The surface this nanobody covers, on a spore protein from Bacillota, is made of helical stretches and an adjoining loop, with hydrophobic side chains lying among charged ones. All structures and outcomes here came from evaluating computer-modelled interfaces, and none was measured.

Target: MPQGKTPNHKEGKKKSREIDPIEQMKWEIAEEIGLTEKVARLGWGSLSAAETGRIGGLMTKRMREAGFLASPSGT

Starting nanobody: EVQLVESGGGLVQPGGSLTLSCAASGSTSGIFARAWYRQAPGKKRELVAGIMSSGLIKYMDSVKGRFTISRDNAKNSVYLQMNSLRAEDTAVYYCAALAQGRDNFDGSKQYWGQGTLVTVSS

Backbone model:
Amino acid sequence: MPQGKTPNHKEGKKKSREIDPIEQMKWEIAEEIGLTEKVARLGWGSLSAAETGRIGGLMTKRMREAGFLASPSGT
Amino acid sequence: EVQLVESGGGLVQPGGSLTLSCAASGSTSGIFARAWYRQAPGKKRELVAGIMSSGLIKYMDSVKGRFTISRDNAKNSVYLQMNSLRAEDTAVYYCAALAQGRDNFDGSKQYWGQGTLVTVSS
């Protein structure tokens, strides 16, 4: 059976399955704000608009703080 | 609190290479990003390369293809391999770490090293 988040990979085959850094960031943030078990049990679609927005907002904030996105006061 | 120590700077000829290292110590578990910045005399500090804990990497355009950021999580260290160095790469290079803030995720904490000088001169 496939591994990773897509059901099309998997352990049976020797795939160089790279982890998507954006999805990894979503999981890291979910763990930090206490949503990992909910997502693992019920899927990302189970999150409320507030929960989804919180994750997205933190992703954007972290990327901006690390210089990955343009800031309002400069490049 | 996180402490960062850079090393690896020096004098190098154009076309040469250097590897910068940045070791982190202290309370490192909340770090979500590590980065290299540089500041040349009379210029603003600018991002050179960054790596998120997720593995996402970014380079400034002028260093793409010449510089490589990497990390060794067992040593709490990040590295900047600098190849094909040019005079405009001359600067003090700083490593930085960004950590999740406490309460409410309202802020992050920035930690900076002391800087290491890279001089590219013939």

Numbering runs sequentially along each chain, without an antibody scheme. Each trial was built on and compared with the reference, the best design at that point.

Trial 1 changed the binder's phenylalanine 32 to glutamate in CDR1 and leucine 56 to tryptophan in CDR2. Phe32 had rested against target Arg62, and Leu56 against target Pro21 and Phe68. Against the reference, the variant lost heavily on predicted affinity. It gave no reliable bound structure, but glutamate may have sacrificed the ring's packing, and tryptophan may have crowded a leucine-sized space.

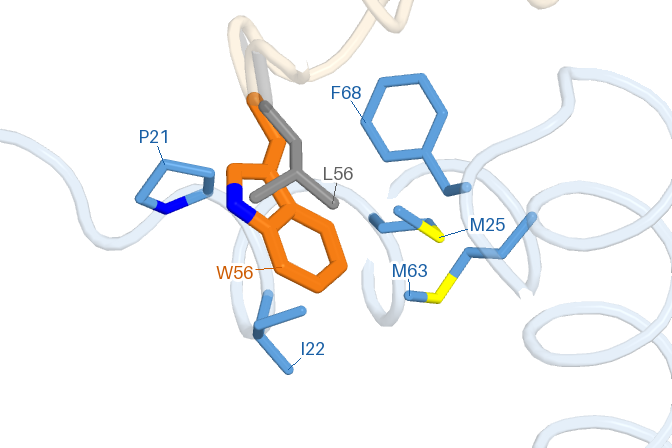
Leucine 56 to tryptophan is overlaid on the earlier pose, with the old side chain gray, the new one orange, and target residues including Pro21, Met63 and Phe68 blue. Throughout, dashed lines are the polar contacts of just the one model drawn; the description keeps to bonds found in a majority of the models.

Trial 2 combined phenylalanine 32 to tyrosine, lysine 58 to methionine in CDR2 and glycine 107 to tyrosine in CDR3. Phe32 had contacted target Arg62 and Lys58 target Phe68, while Gly107 grazed target Lys61. Edited this way, the nanobody was predicted to bind less strongly. Its placement was uncertain. A large ring in place of glycine could have strained the loop, though the substitutions could not be separated.

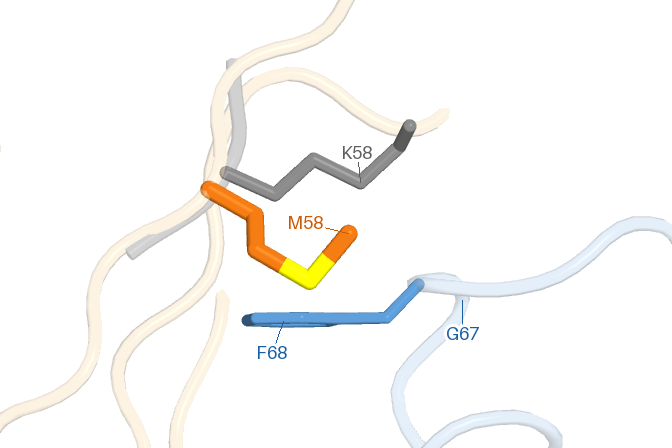
Lysine 58 to methionine is overlaid on the earlier pose beside target Gly67 and Phe68.

Trial 3 took isoleucine 51 to serine in CDR2 and glutamine 100 to leucine in CDR3. Ile51 had only brushed target Phe68, and Gln100 had hydrogen-bonded to target Arg62. The pair was expected to weaken the complex greatly. No dependable pose emerged. The isoleucine at the start of CDR2 usually faces a nanobody's core, so serine may have deprived that loop of support.

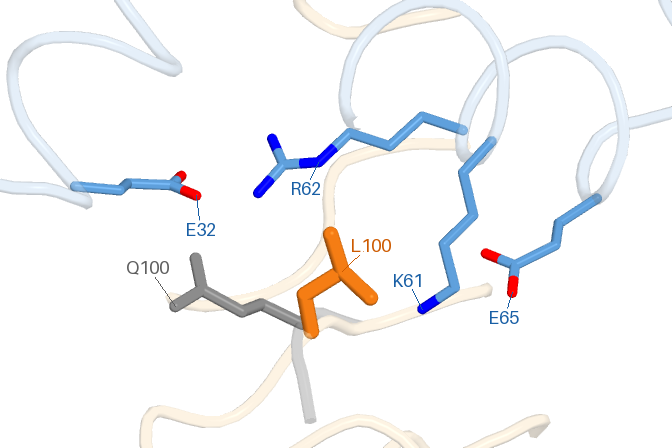
Glutamine 100 to leucine is placed on the earlier pose near target Glu32, Lys61, Arg62 and Glu65.

Trial 4 changed phenylalanine 32 to tyrosine, serine 54 to tryptophan and glutamine 100 to histidine. Phe32 and Gln100 had both engaged target Arg62. Ser54, in CDR2, had nestled against target Pro21, Gln24 and Met25, with a hydrogen bond to the proline's backbone. Given these substitutions, the model expected sharply diminished binding. The new contacts were unresolved, but a site that held serine so closely probably had little room for an indole.

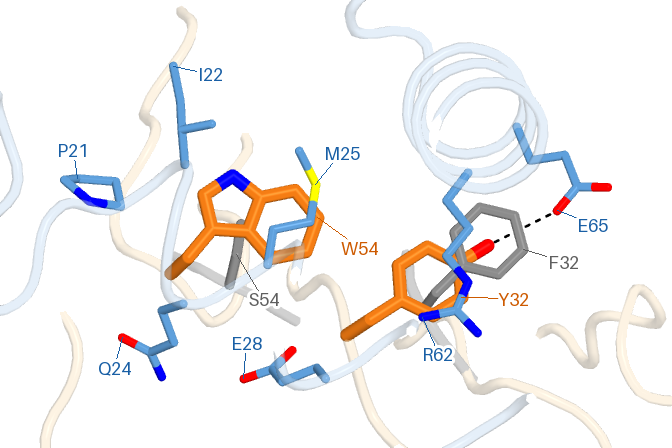
Serine 54 to tryptophan and phenylalanine 32 to tyrosine appear with target residues including Pro21, Gln24, Met25 and Arg62.

Trial 5 examined alanine 33 to glycine in CDR1 and leucine 98 to glutamate in CDR3. Ala33 had just reached target Ala66, and Leu98 had lain across target Glu65 and Ala66. Predicted binding was greatly diminished. With no trustworthy structure, the reason is an inference: a carboxylate in place of leucine would remove nonpolar packing and put like charges side by side.

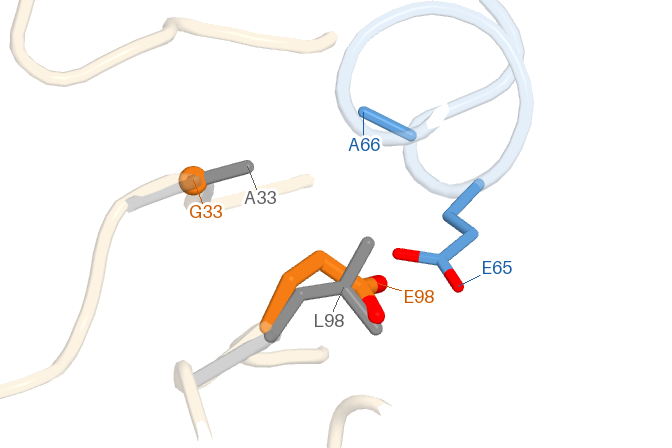
Leucine 98 to glutamate and alanine 33 to glycine are overlaid on the earlier pose by target Glu65 and Ala66.

Trial 6 brought together serine 54 to glutamate, glycine 55 to leucine and glutamine 100 to arginine. Ser54 had bonded to the backbone of target Pro21, a residue Gly55 skimmed, and Gln100 had bonded to target Arg62. This variant lost to the reference on computed affinity. It could not be placed confidently. Glutamate cannot donate a hydrogen bond as serine does, and nearby target Glu28 may have repelled it.

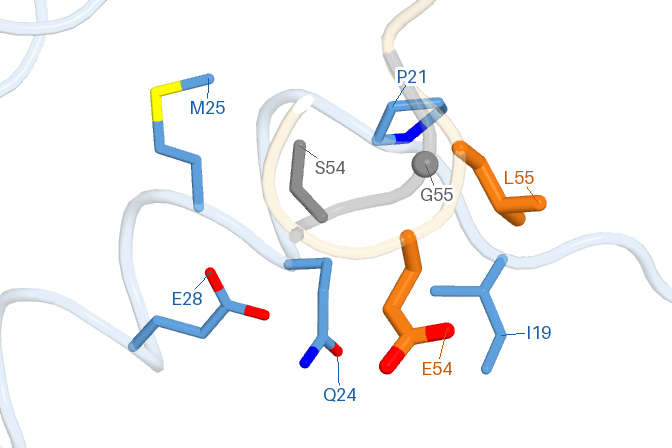
Serine 54 to glutamate and glycine 55 to leucine are set on the earlier pose near target Pro21, Gln24, Met25 and Glu28.

Trial 7 changed lysine 58 to phenylalanine, glutamine 100 to aspartate and serine 108 to asparagine. Lys58 had leaned on target Phe68, while in CDR3 Gln100 and Ser108 had hydrogen-bonded to target Arg62 and Glu65, respectively. With these substitutions, the nanobody was predicted to bind far less strongly. Aromatic stacking and a salt bridge might look plausible on paper, but no credible pose supported either, and the cause remained open.

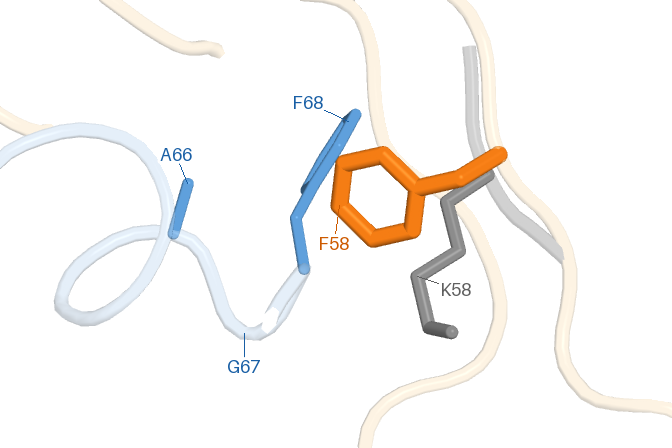
Lysine 58 to phenylalanine is overlaid on the earlier pose beside target Ala66, Gly67 and Phe68.

Trial 8 took lysine 109 to arginine and glutamine 110 to arginine, near the end of CDR3. Neither original residue had touched the target consistently. The pair was expected to strengthen the complex greatly, and this variant became the reference. Arg110 hydrogen-bonded to the backbone of target Glu65, while Arg109 had no lasting contact. Arginine's reach probably helped, since carbonyls near a helix's C-terminal end suit a positively charged donor, but neither substitution was tested alone.

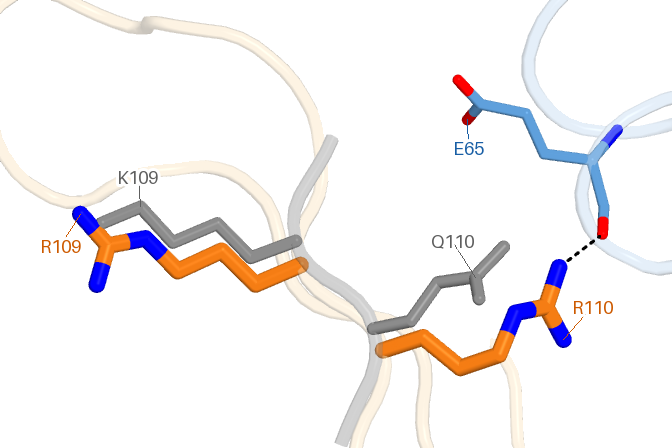
Glutamine 110 to arginine and lysine 109 to arginine are shown with target Glu65.

Trial 9 changed isoleucine 51 to phenylalanine and methionine 52 to leucine. Ile51 had marginal contact with target Phe68, whereas Met52 had sat among target Met25, Arg62, Met63 and Phe68. Given this pair, the model expected much poorer binding. The resulting contacts were uncertain. Branched leucine may have fitted the hydrophobic patch less well than flexible methionine, or phenylalanine may have displaced CDR2.

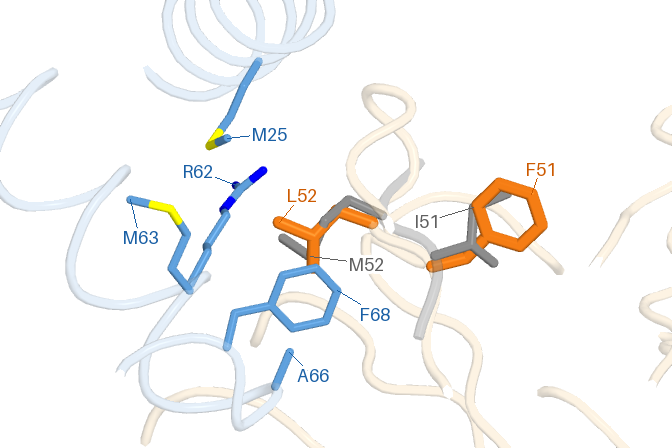
Methionine 52 to leucine and isoleucine 51 to phenylalanine appear with target Met25, Arg62, Met63, Ala66 and Phe68.

Trial 10 examined alanine 33 to arginine, isoleucine 51 to leucine and arginine 110 to alanine. The first two positions had lightly touched target Ala66 and Phe68, respectively, and Arg110 had bonded to the backbone of target Glu65. Modelled binding fell steeply. No convincing pose was found, but alanine's methyl could not have kept that bond, and arginine at position 33 may have been too bulky.

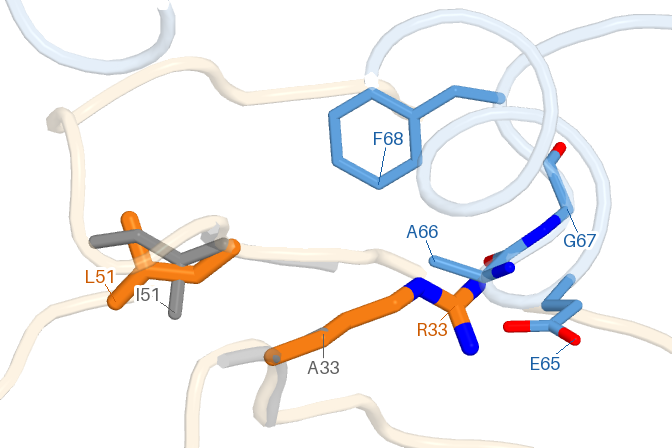
Alanine 33 to arginine and isoleucine 51 to leucine are placed on the earlier pose along target Glu65 through Phe68.

Trial 11 paired phenylalanine 32 to glycine with leucine 98 to asparagine. The old side chains had covered target Arg62 and target Glu65 and Ala66, respectively. The variant lost to the reference by a wide margin on predicted affinity. Its binding geometry was unresolved, although stripping nonpolar surface from both positions plausibly loosened the fit along that helix.

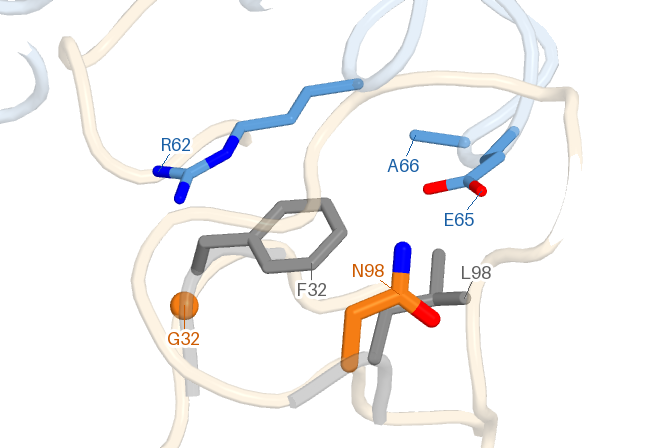
Leucine 98 to asparagine and phenylalanine 32 to glycine are overlaid on the earlier pose near target Arg62, Glu65 and Ala66.

Trial 12 changed leucine 98 to threonine and serine 108 to valine. Leu98 had pressed against target Glu65 and Ala66, and Ser108 had hydrogen-bonded to that glutamate. So edited, the nanobody was predicted to bind less strongly. Thr98 hardly reached either partner, and Val108 touched the glutamate without bonding to it. Elsewhere, Ala33 gained packing with target Ala66 and Leu56 with target Ile22, and Lys58 bonded to the backbone of target Phe68, while framework Leu47 lost its contact with target Gly67. The gains apparently did not offset the shorter side chain and missing hydroxyl.

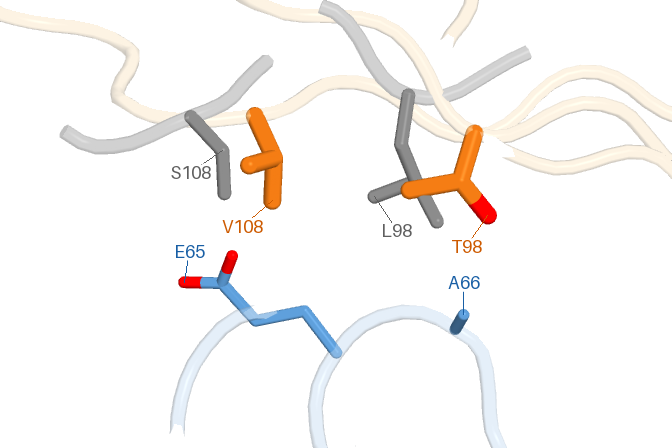
Serine 108 to valine and leucine 98 to threonine are shown with target Glu65 and Ala66.

Trial 13 took lysine 58 to arginine and glutamine 100 to threonine. In this reference, Lys58 lay against target Gly67 and Phe68, and Gln100 contacted target Glu32 while bonding to target Arg62. The substitutions were expected to weaken the complex severely. There was no reliable structure to explain why. Arginine kept the charge, but its broader tip may have fitted the target loop poorly.

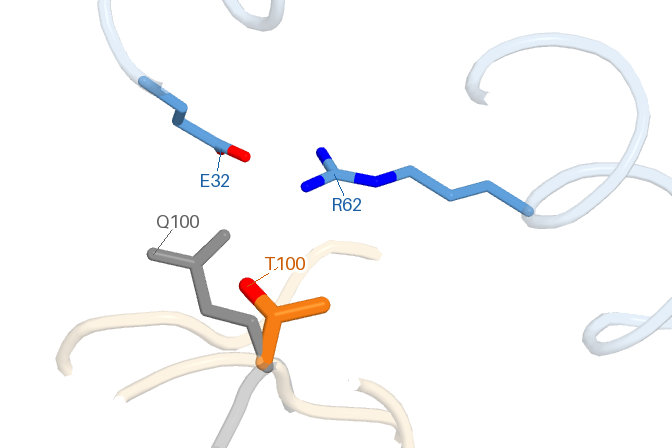
Glutamine 100 to threonine is set on the earlier pose beside target Glu32 and Arg62.

Trial 14 combined glutamine 100 to threonine, glycine 101 to leucine and phenylalanine 105 to proline, all in CDR3. Of the old residues, only Gln100 had steady contacts, with target Glu32 and Arg62. Given these substitutions, the model expected improved binding, and the variant became the reference. Thr100 merely brushed the glutamine's partners, Leu101 had no persistent contact, and Pro105 grazed target Arg54 and Arg62. However, the unchanged Asp106 gained a salt bridge to target Arg54 and recovered the starting design's hydrogen bond from its backbone to target Lys61. Proline may have shaped the loop to present that aspartate, though no substitution was isolated. Since Thr100 also appeared in trial 13, either Arg58 was the problem there or threonine needed these new neighbours.

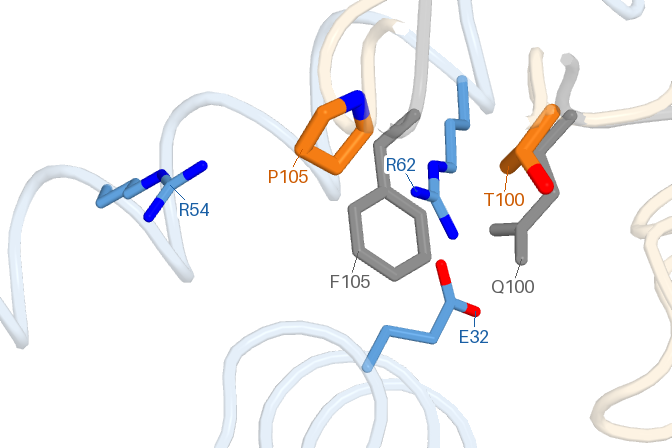
Phenylalanine 105 to proline and glutamine 100 to threonine appear with target Glu32, Arg54 and Arg62.

Trial 15 examined phenylalanine 32 to leucine, serine 54 to alanine and glycine 55 to asparagine. Phe32 had rested on target Arg62, Ser54 had bonded to the backbone of target Pro21, and Gly55 had skimmed that proline. Predicted binding was greatly reduced. Each new residue kept its predecessor's neighbours, but Ala54 lacked the hydrogen bond, and Lys58 no longer lay against target Gly67. The missing hydroxyl was a likely contributor, although the other substitutions could have mattered too.

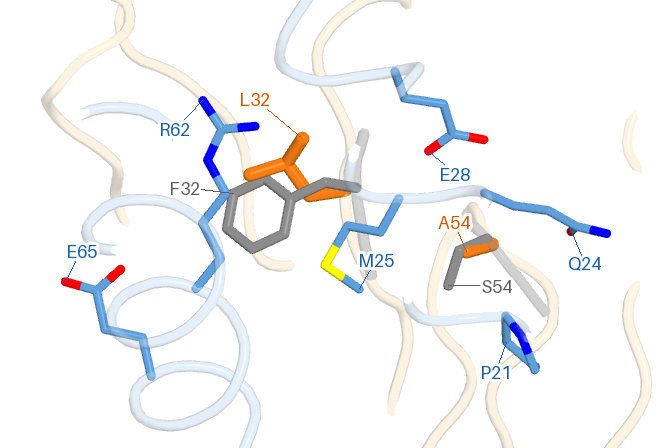
Serine 54 to alanine and phenylalanine 32 to leucine are shown with target residues including Pro21, Gln24, Met25 and Arg62.

Trial 16 changed serine 54 to threonine and threonine 100 to alanine. Ser54 had held its bond to the backbone of target Pro21, while Thr100 had faint contact with target Glu32 and Arg62. The variant lost to the reference on predicted affinity. Thr54 still touched target Pro21, Gln24 and Met25 but made no hydrogen bond, and Ala100 remained peripheral. Pro105 gained packing with target Glu32, while Met52 lost it with target Met25. Threonine's extra methyl may have turned the hydroxyl away and nudged CDR2.

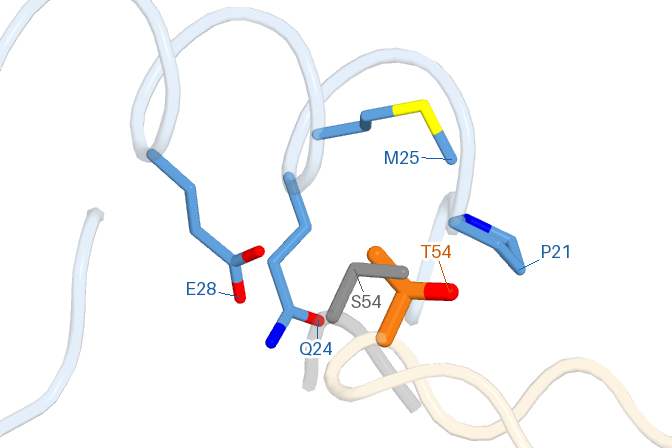
Serine 54 to threonine is shown with target Pro21, Gln24, Met25 and Glu28.

The best design overall came from trial 14, carrying glutamine 100 to threonine, glycine 101 to leucine, phenylalanine 105 to proline, lysine 109 to arginine and glutamine 110 to arginine. It was predicted to bind far better than the start, with moderate confidence in the modelled interface.

Final nanobody: EVQLVESGGGLVQPGGSLTLSCAASGSTSGIFARAWYRQAPGKKRELVAGIMSSGLIKYMDSVKGRFTISRDNAKNSVYLQMNSLRAEDTAVYYCAALATLRDNPDGSRRYWGQGTLVTVSS

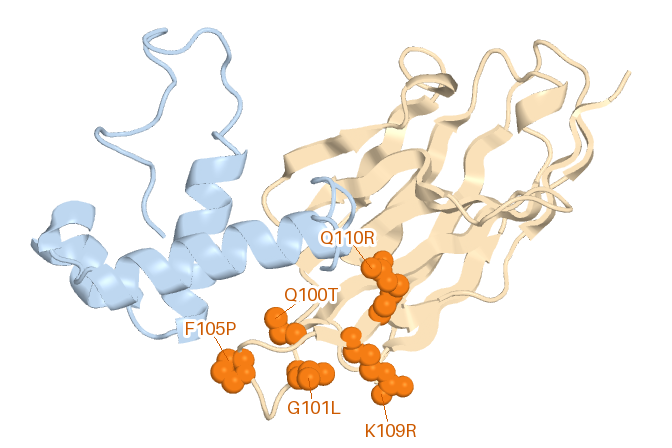
The whole final complex shows the target in pale blue and the binder in pale orange, with side chains that differ from the start as orange spheres.

Because substitutions always came in groups, preferences at single positions remain inferences. In CDR2, the predictions favored flexible Met52 and nonpolar Leu56 on the patch around target Met63 and Phe68, with Lys58 and framework Leu47 along the target loop. Small hydroxyls supplied the hydrogen bonds, from Ser53 to target Glu28 and from Ser54 to the backbone of target Pro21, although positions 47 and 53 were never varied.

Along the target helix bearing Arg62 and Glu65, the predictions favored substantial nonpolar side chains at binder positions 32 and 98. They also favored a CDR3 that presented Asp106 to target Arg54, Ser108 to target Glu65 and Arg110 to that glutamate's backbone, even at the cost of Gln100's hydrogen bond. They argued against variants that replaced Ser54, even conservatively, made position 98 polar, or disturbed Phe32, Ile51, Met52 or Lys58.